Designing a minibinder for acyl-coenzyme A thioesterase 13

The target is acyl-coenzyme A thioesterase 13 from Mesangiospermae.

Target sequence: MDDSKIQESRRSLEGKSKGTMGTAVETSSSEGLQILQAHQGFFRCHFVVPDHLLDQHGNWHAGAIATLIDIVGAAAVYSIAGHAQASVDFTVSFFSTAKFQEEIEIEAKVVGGQGNLIAFVVEIIRKSSGELIAIGKQWTTTKPQARSSRL

Starting binder: MSVNEVVFEIIEKLPDELSKSDSDKTLTDSFVMILPDDPTEYAKVFIEADLTKKGGKSIQTFSIKYIYKPVN

Here is the predicted structure of the unmutated complex.
């Protein structure tokens, strides 16, 4: 059922943000993330840049931005696939930076599918101006499930 | 170590690498990631970062490619 996949995806993303799922980097990078909208193949979230994610120049660390792109994009994919997918590639382009306490809008969309492959795009947007901070893209695939025991 | 942890660490180090260069360049790295679901399986992860000094910015784009151990 489409709604159950969306709810499972929401729970998975919330778990990463709260530290009940995923890795420490995922939790640290997404603490305080709010899901504003979630439907099949689409997530829109709100995030406020915290002080612990700033780099040495006082800018929102690029690794934290990439982490948010990955996990929110994965949630959009999960809402279609009904399970987590393995990454095939991941590309991020940075256009601007953000400072402590800036409000961020994150929009993730599934943009393609071919057999077992599902692709997402995520935009990271400064809420105050609509300025694009970063764009990420990833192809994903069904995780290998075949029994390797034959060899 | 997860892919996110590796990406975070590599991106953290990229500004230092850029300070050593006066021109655009591509930095590459690779590593083997053990899969959390099956420790006998792994992925080779290739990271490429295209570094452009435009308006003082250091990082414009990075790309990651995953190549998984074949499943029989």
């Amino acid at each position: 059922m489409d709604d159950s996949k969306i709810q499972e995806s929401r729970r998975s993303l919330e778990g990463k943000s709260k530290g009940t799922m995923g890795t420490a980097v995922e939790t640290s990078s997404s603490e305080g993330l709010q899901i504003l909208q979630a439907h099949q193949g689409f997530f829109r979230c709100h995030f406020v840049v915290p002080d612990h994610l700033l780099d040495q120049h006082g800018n929102w660390h690029a690794g934290a931005i990439a982490t948010l792109i990955d996990i929110v994009g994965a949630a959009a994919v999960y809402s279609i696939a009904g399970h987590a997918q393995a990454s095939v590639d991941f590309t991020v382009s940075f256009f601007s930076t953000a400072k402590f306490q800036e409000e961020i809008e994150i929009e993730a969309k599934v943009v393609g599918g071919q057999g077992n492959l599902i692709a997402f795009v995520v935009e990271i947007i400064r809420k105050s101006s609509g300025e694009l901070i970063a764009i990420g893209k990833q192809w994903t695939t069904t995780k290998p499930q075949a029994r390797s025991s034959r060899l | 170590m997860s892919v996110n942890e590796v990406v975070f660490e590599i991106i953290e180090k990229l500004p230092d690498e850029l300070s050593k260069s006066d021109s655009d360049k591509t930095l590459t790295d690779s590593f083997v990631m053990i899969l959390p679901d099956d420790p006998t399986e792994y992925a080779k992860v290739f990271i490429e970062a295209d570094l452009t000094k435009k308006g003082g910015k250091s990082i414009q784009t990075f790309s990651i490619k995953y190549i998984y151990k074949p499943v029989n």

All structures here are computer models, so every effect on binding is predicted rather than measured.

The first step swaps binder Phe8 to Glu, replacing a ring on the binder's helix that rests against target Val25, His61, Gly63 and Ala64. Computed binding goes down, and the starting design remains the incumbent. The variant cannot be placed reliably, perhaps because this largely nonpolar patch is a poor home for a negative charge.

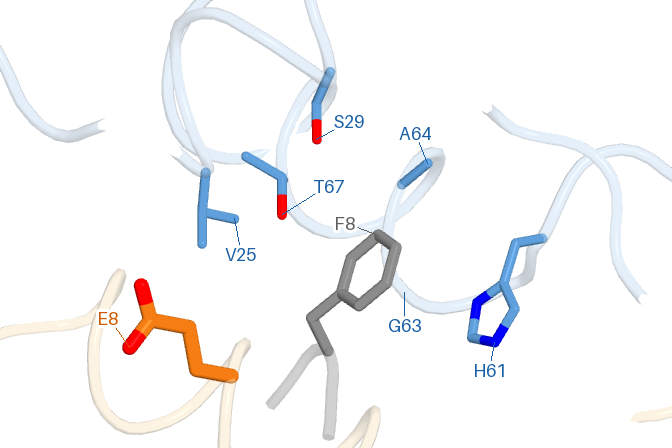
Binder Phe8 to Glu, with the old side chain in gray, the new one in orange, and target residues including Val25, His61 and Gly63 in blue. Dashes in these pictures mark polar contacts in a single prediction; the description keeps to bonds found in a majority of the models.

Next come binder Ile11 to Trp and Ile64 to Arg. Ile11, on the helix, touches target His61, Ala62 and Gly63, while Ile64, on the third strand, meets target Phe90 through packing and a backbone hydrogen bond. The pair is predicted to bind worse. No trustworthy complex emerges, and either added bulk or added charge could be responsible.

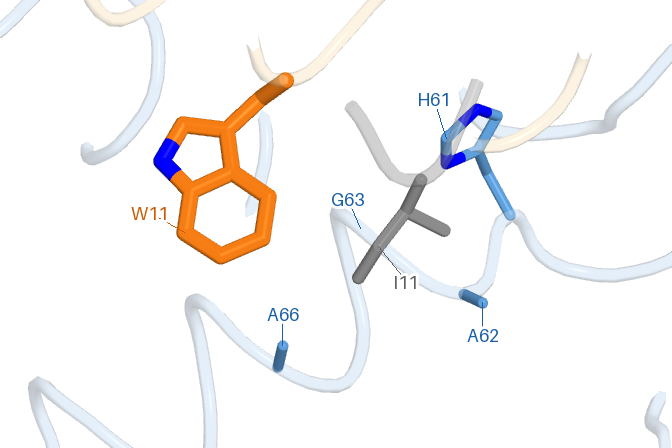
Binder Ile11 to Trp, overlaid on the incumbent's pose beside target His61, Ala62, Gly63 and Ala66.

Binder Phe62 to Arg replaces a third-strand ring lying among target Ala66, Phe90, Val92 and Phe94. The swap is predicted to be deleterious. The variant's placement is uncertain, but a charge probably suits these hydrophobic neighbors badly.

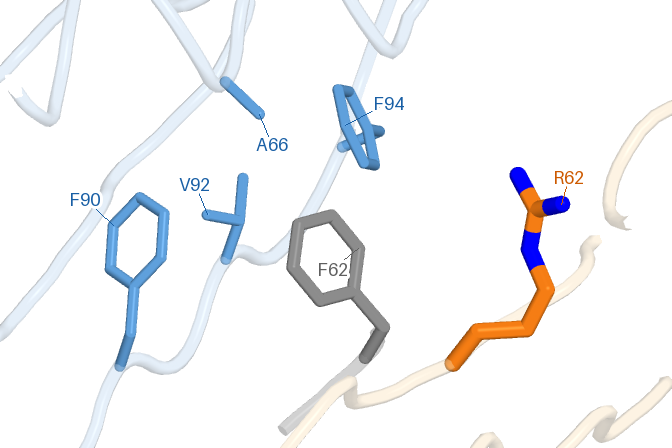
Binder Phe62 to Arg, overlaid on the incumbent's pose beside target Ala66, Phe90, Val92 and Phe94.

The next step pairs binder Glu5 to Asp with Glu41 to Met. Glu5, on the helix, touches target Thr23 and Val25, while Glu41, on the second strand, only grazes target Pro144. Computed binding goes up sharply, and this becomes the incumbent. Asp5 keeps the Val25 contact, and Met41 lies along target Pro144, Gln145 and Ala146. A flexible, nonpolar side chain plausibly covers that loop better, though neither swap is tested alone.

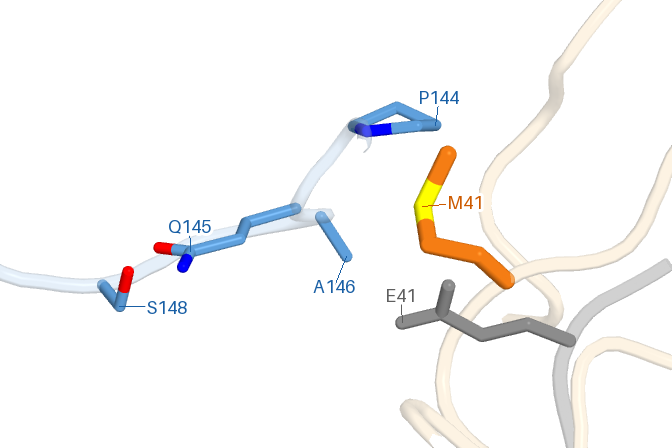
Binder Glu41 to Met near target Pro144, Gln145 and Ala146.

Binder Gln60 to Thr and Phe62 to Tyr alter residues whose backbones hydrogen-bond to target Phe94 and Val92, respectively. Together they are predicted to be neutral and are not kept. Both backbone bonds survive and Tyr62 still touches Phe94, suggesting that the strand pairing tolerates these side chains even with less packing around the ring.

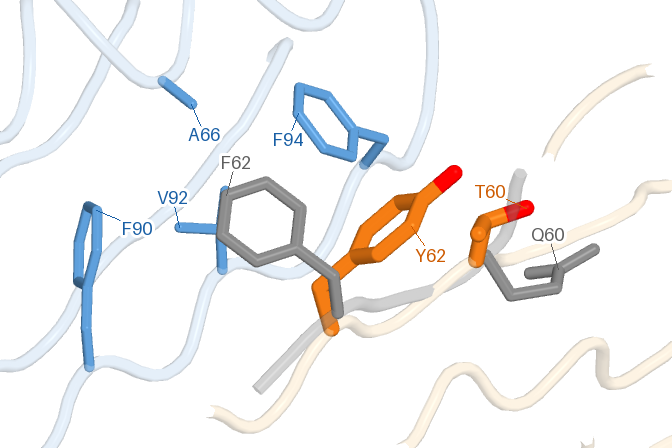
Binder Phe62 to Tyr and Gln60 to Thr, with target Ala66, Phe90, Val92 and Phe94.

Binder Ile11 to Gln comes with Thr61 to Tyr. Ile11 touches target His61 and Ala62, and Thr61, on the third strand, leans on target Ser93. The result is expected to be a weaker binder. Gln11 loses Ala62, Tyr61 spreads onto target Thr91, and binder Met41 loses part of its loop contact. Either the polar glutamine or the bulky tyrosine could unsettle the fit.

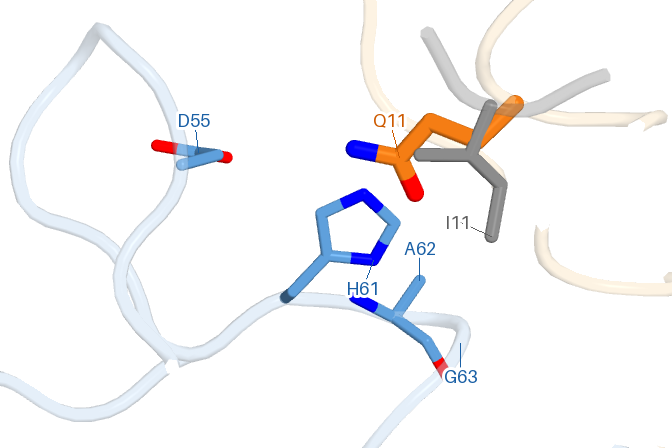
Binder Ile11 to Gln near target His61, Ala62 and Gly63.

Binder Ser63 to Asn lengthens a third-strand side chain resting against target Thr91. The design is predicted to bind far better and takes over as the incumbent. Asn63 hydrogen-bonds to Thr91, probably because its amide reaches that hydroxyl more easily. The helix adjusts too: binder Asn4 and Asp5 gain hydrogen bonds to target Ser87 and Thr23, respectively, while binder Phe8 leaves target Val25 and His61.

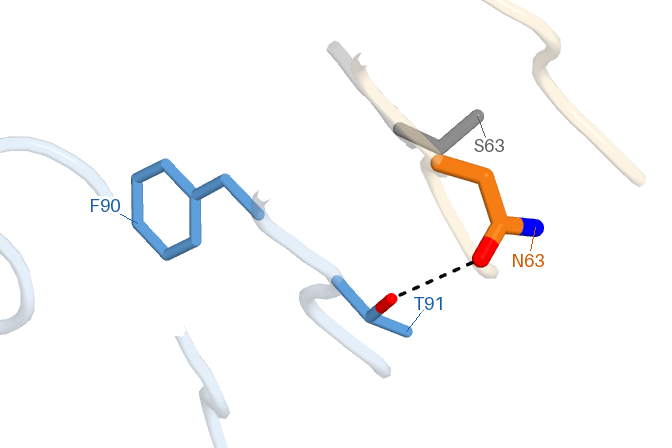
Binder Ser63 to Asn beside target Phe90 and Thr91.

Binder Thr61 to Leu removes a side chain that now both touches and hydrogen-bonds to target Ser93. Computed binding goes down steeply. There is no dependable model of the complex, but leucine has no hydroxyl to offer the serine, which may explain the loss.

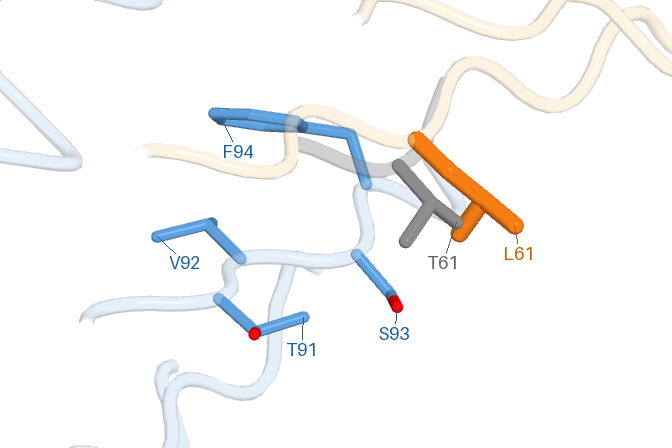
Binder Thr61 to Leu, with target Thr91 through Phe94.

Binder Ile64 to Trp enlarges the residue paired with target Phe90. The variant is predicted to bind worse. Trp64 keeps the backbone bond and the packing, and also reaches target Thr91 and Val92, so the contacts do not explain the decline.

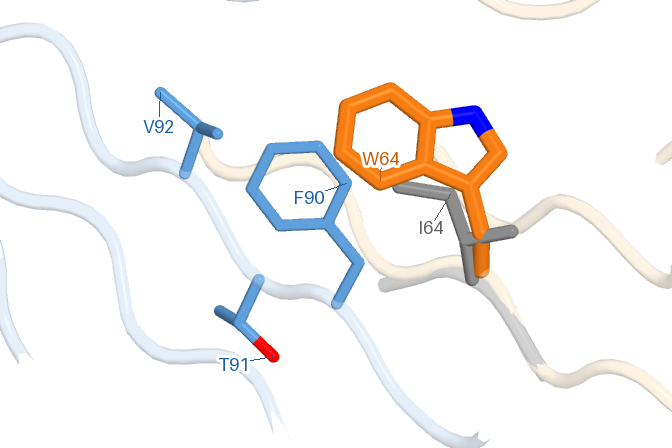
Binder Ile64 to Trp beside target Phe90, Thr91 and Val92.

Binder Pro15 to Ser changes a helix residue that just brushes target Ala62. The swap is predicted to be beneficial and joins the incumbent. Ser15 makes equally little contact, while binder Gln60 gains packing against target Phe94 and binder Phe8 loses it against target Phe90. The benefit may be indirect, since removing a rigid proline can let a helix relax.

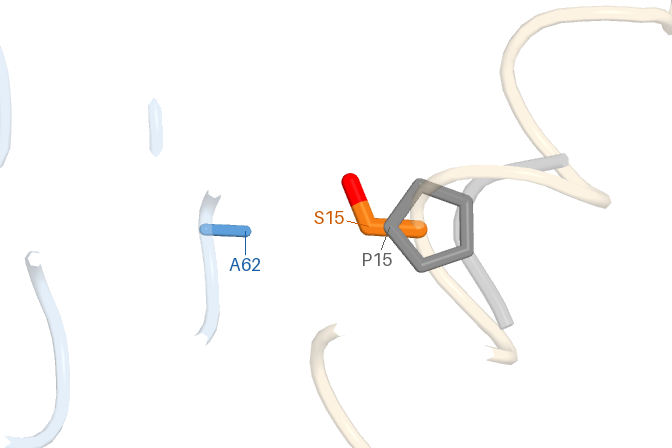
Binder Pro15 to Ser near target Ala62.

Binder Thr61 to Asn puts a different polar group in place of the one bonded to target Ser93. This is expected to be a much weaker binder. Asn61 loses that bond and only skims target Phe94, the binder shifts, and its Asn4 loses a hydrogen bond to target Asp70. Polarity alone seems insufficient here, and threonine's hydroxyl and strand-favoring branched shape may both matter.

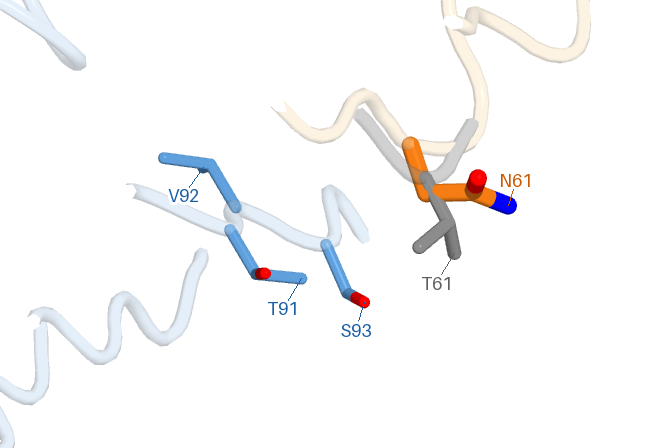
Binder Thr61 to Asn, with target Thr91, Val92 and Ser93.

Binder Thr40 to Ser trims a loop residue that scarcely reaches target Ala146. Computed binding holds about level, and the incumbent stays. Ser40 is just as peripheral, so the missing methyl group probably matters little.

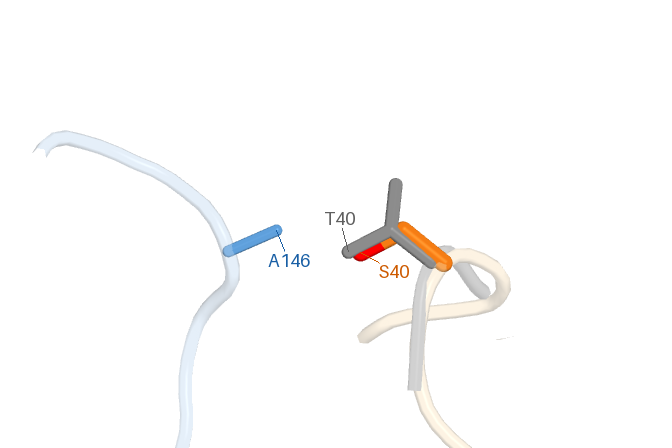
Binder Thr40 to Ser near target Ala146.

Another step combines binder Asn4 to Gln with Met41 to Arg. Asn4 hydrogen-bonds to target Asp70 and Ser87, and Met41 covers target Pro144 through Ala146. The pair is predicted to be neutral and is set aside. Gln4 keeps both bonds and adds packing against Asp70, while Arg41 touches only Pro144. Both swaps may be mild, or their effects may cancel.

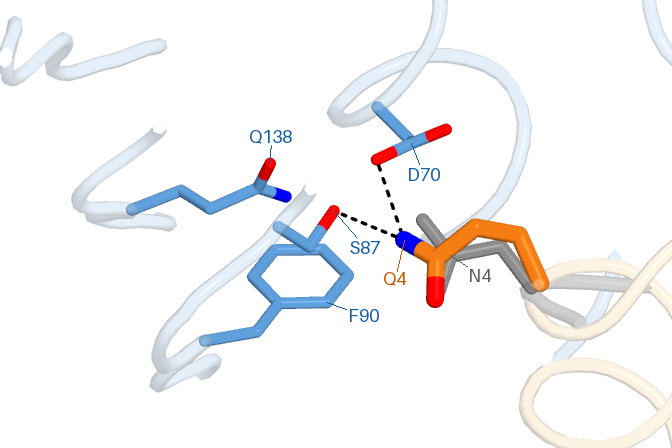
Binder Asn4 to Gln near target Asp70, Ser87 and Phe90.

Binder Phe8 to Pro and Phe62 to Leu remove two rings, the first against target Ala66, Thr67 and Asp70, the second against target Phe94. The design is predicted to bind far worse. Pro8 touches target Val25 and Gly63 instead, and Leu62 keeps only its backbone bond to target Val92. Proline may distort the helix, though the lost Phe94 packing could also contribute.

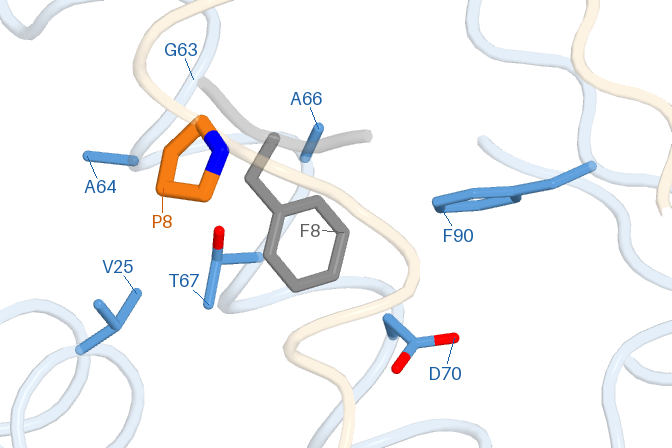
Binder Phe8 to Pro among target Val25, Gly63, Ala66, Thr67 and Asp70.

Binder Phe8 to Ser, on its own, takes the same ring away from target Ala66, Thr67 and Asp70. Computed binding is essentially unchanged, and the incumbent keeps Phe8. Ser8 hydrogen-bonds to target Thr67 and the backbone of target Gly63, which may make up for the lost packing.

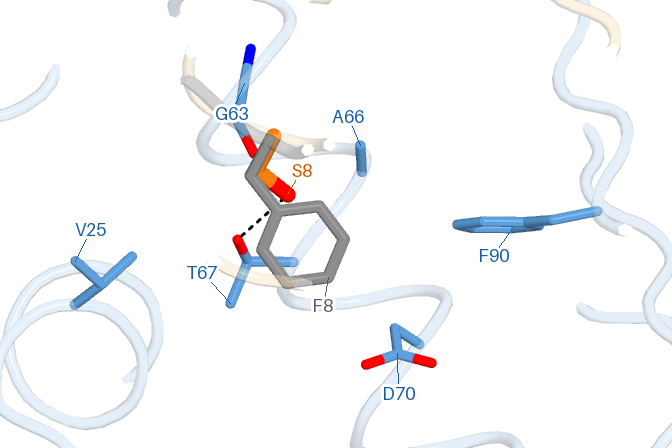
Binder Phe8 to Ser among target Gly63, Ala66, Thr67 and Asp70.

Binder Glu12 to Ile and Ile59 to Thr change a helix residue touching target His61 and a third-strand residue touching target Phe95. The combination is predicted to be neutral and is not carried forward. Both contacts persist, and Ile12 adds target Gly63, so these positions seem to accept varied chemistry.

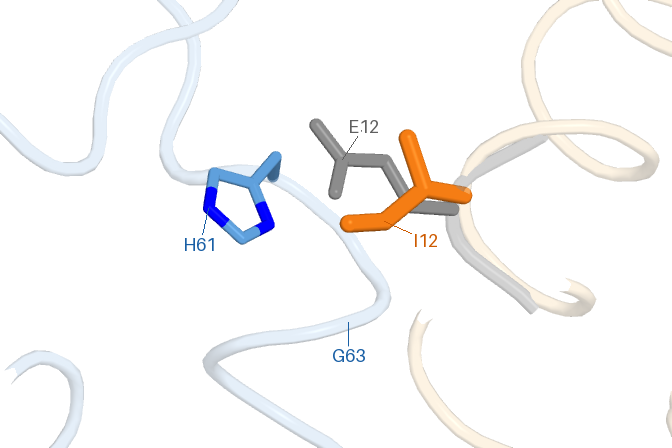
Binder Glu12 to Ile beside target His61 and Gly63.

Binder Ile11 to Tyr puts a ring where the isoleucine meets target Ala62 and Phe94. The swap is predicted to be deleterious. Tyr11 adds target Gly63 and Ala66, but binder Phe8 leaves Ala66 and binder Asn4 loses its bond to target Ser87. The larger side chain may crowd the helix out of position.

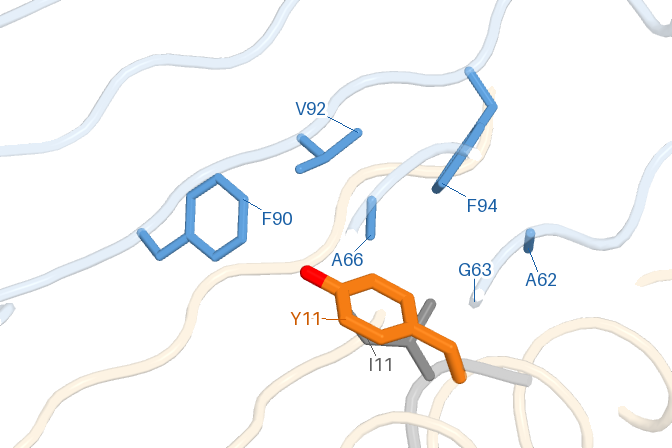
Binder Ile11 to Tyr among target Ala62, Gly63, Ala66 and Phe94.

The best design overall carries Glu5 to Asp, Pro15 to Ser, Glu41 to Met and Ser63 to Asn. It is predicted to bind far better than the start, and its interface is modeled with confidence.

Final binder: MSVNDVVFEIIEKLSDELSKSDSDKTLTDSFVMILPDDPTMYAKVFIEADLTKKGGKSIQTFNIKYIYKPVN

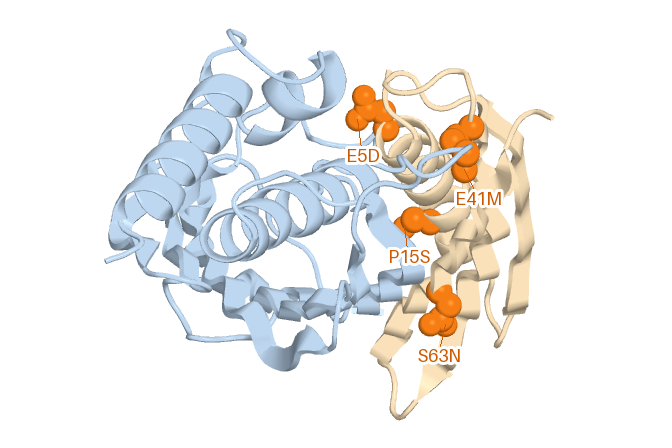
The final complex, with the target in pale blue, the binder in pale orange and the side chains that differ from the start as orange spheres.

Against this target, the predictions favor a binder strand whose positions 60, 62, 64 and 66 pair backbone to backbone with target Phe94, Val92, Phe90 and Val88. Along it, they favor Thr at 61 and Asn at 63 for hydrogen bonds to target Ser93 and Thr91, an aromatic ring at 62, and Ile over Trp at 64. Binder Tyr66 and Tyr68 extend this contact but are never varied.

On the binder's helix, the models favor an amide at 4 facing target Asp70 and Ser87, a compact hydrophobic residue at 11, and Ser over Pro at 15, while position 8 accepts Phe or Ser. Binder Asp5 and Met41 are favored as a pair, with the methionine covering the target's Pro144 loop. The predictions argue against Glu at binder position 8, Arg at 62, large rings at 11 or 64, replacing Thr61 and, less certainly, proline at 8.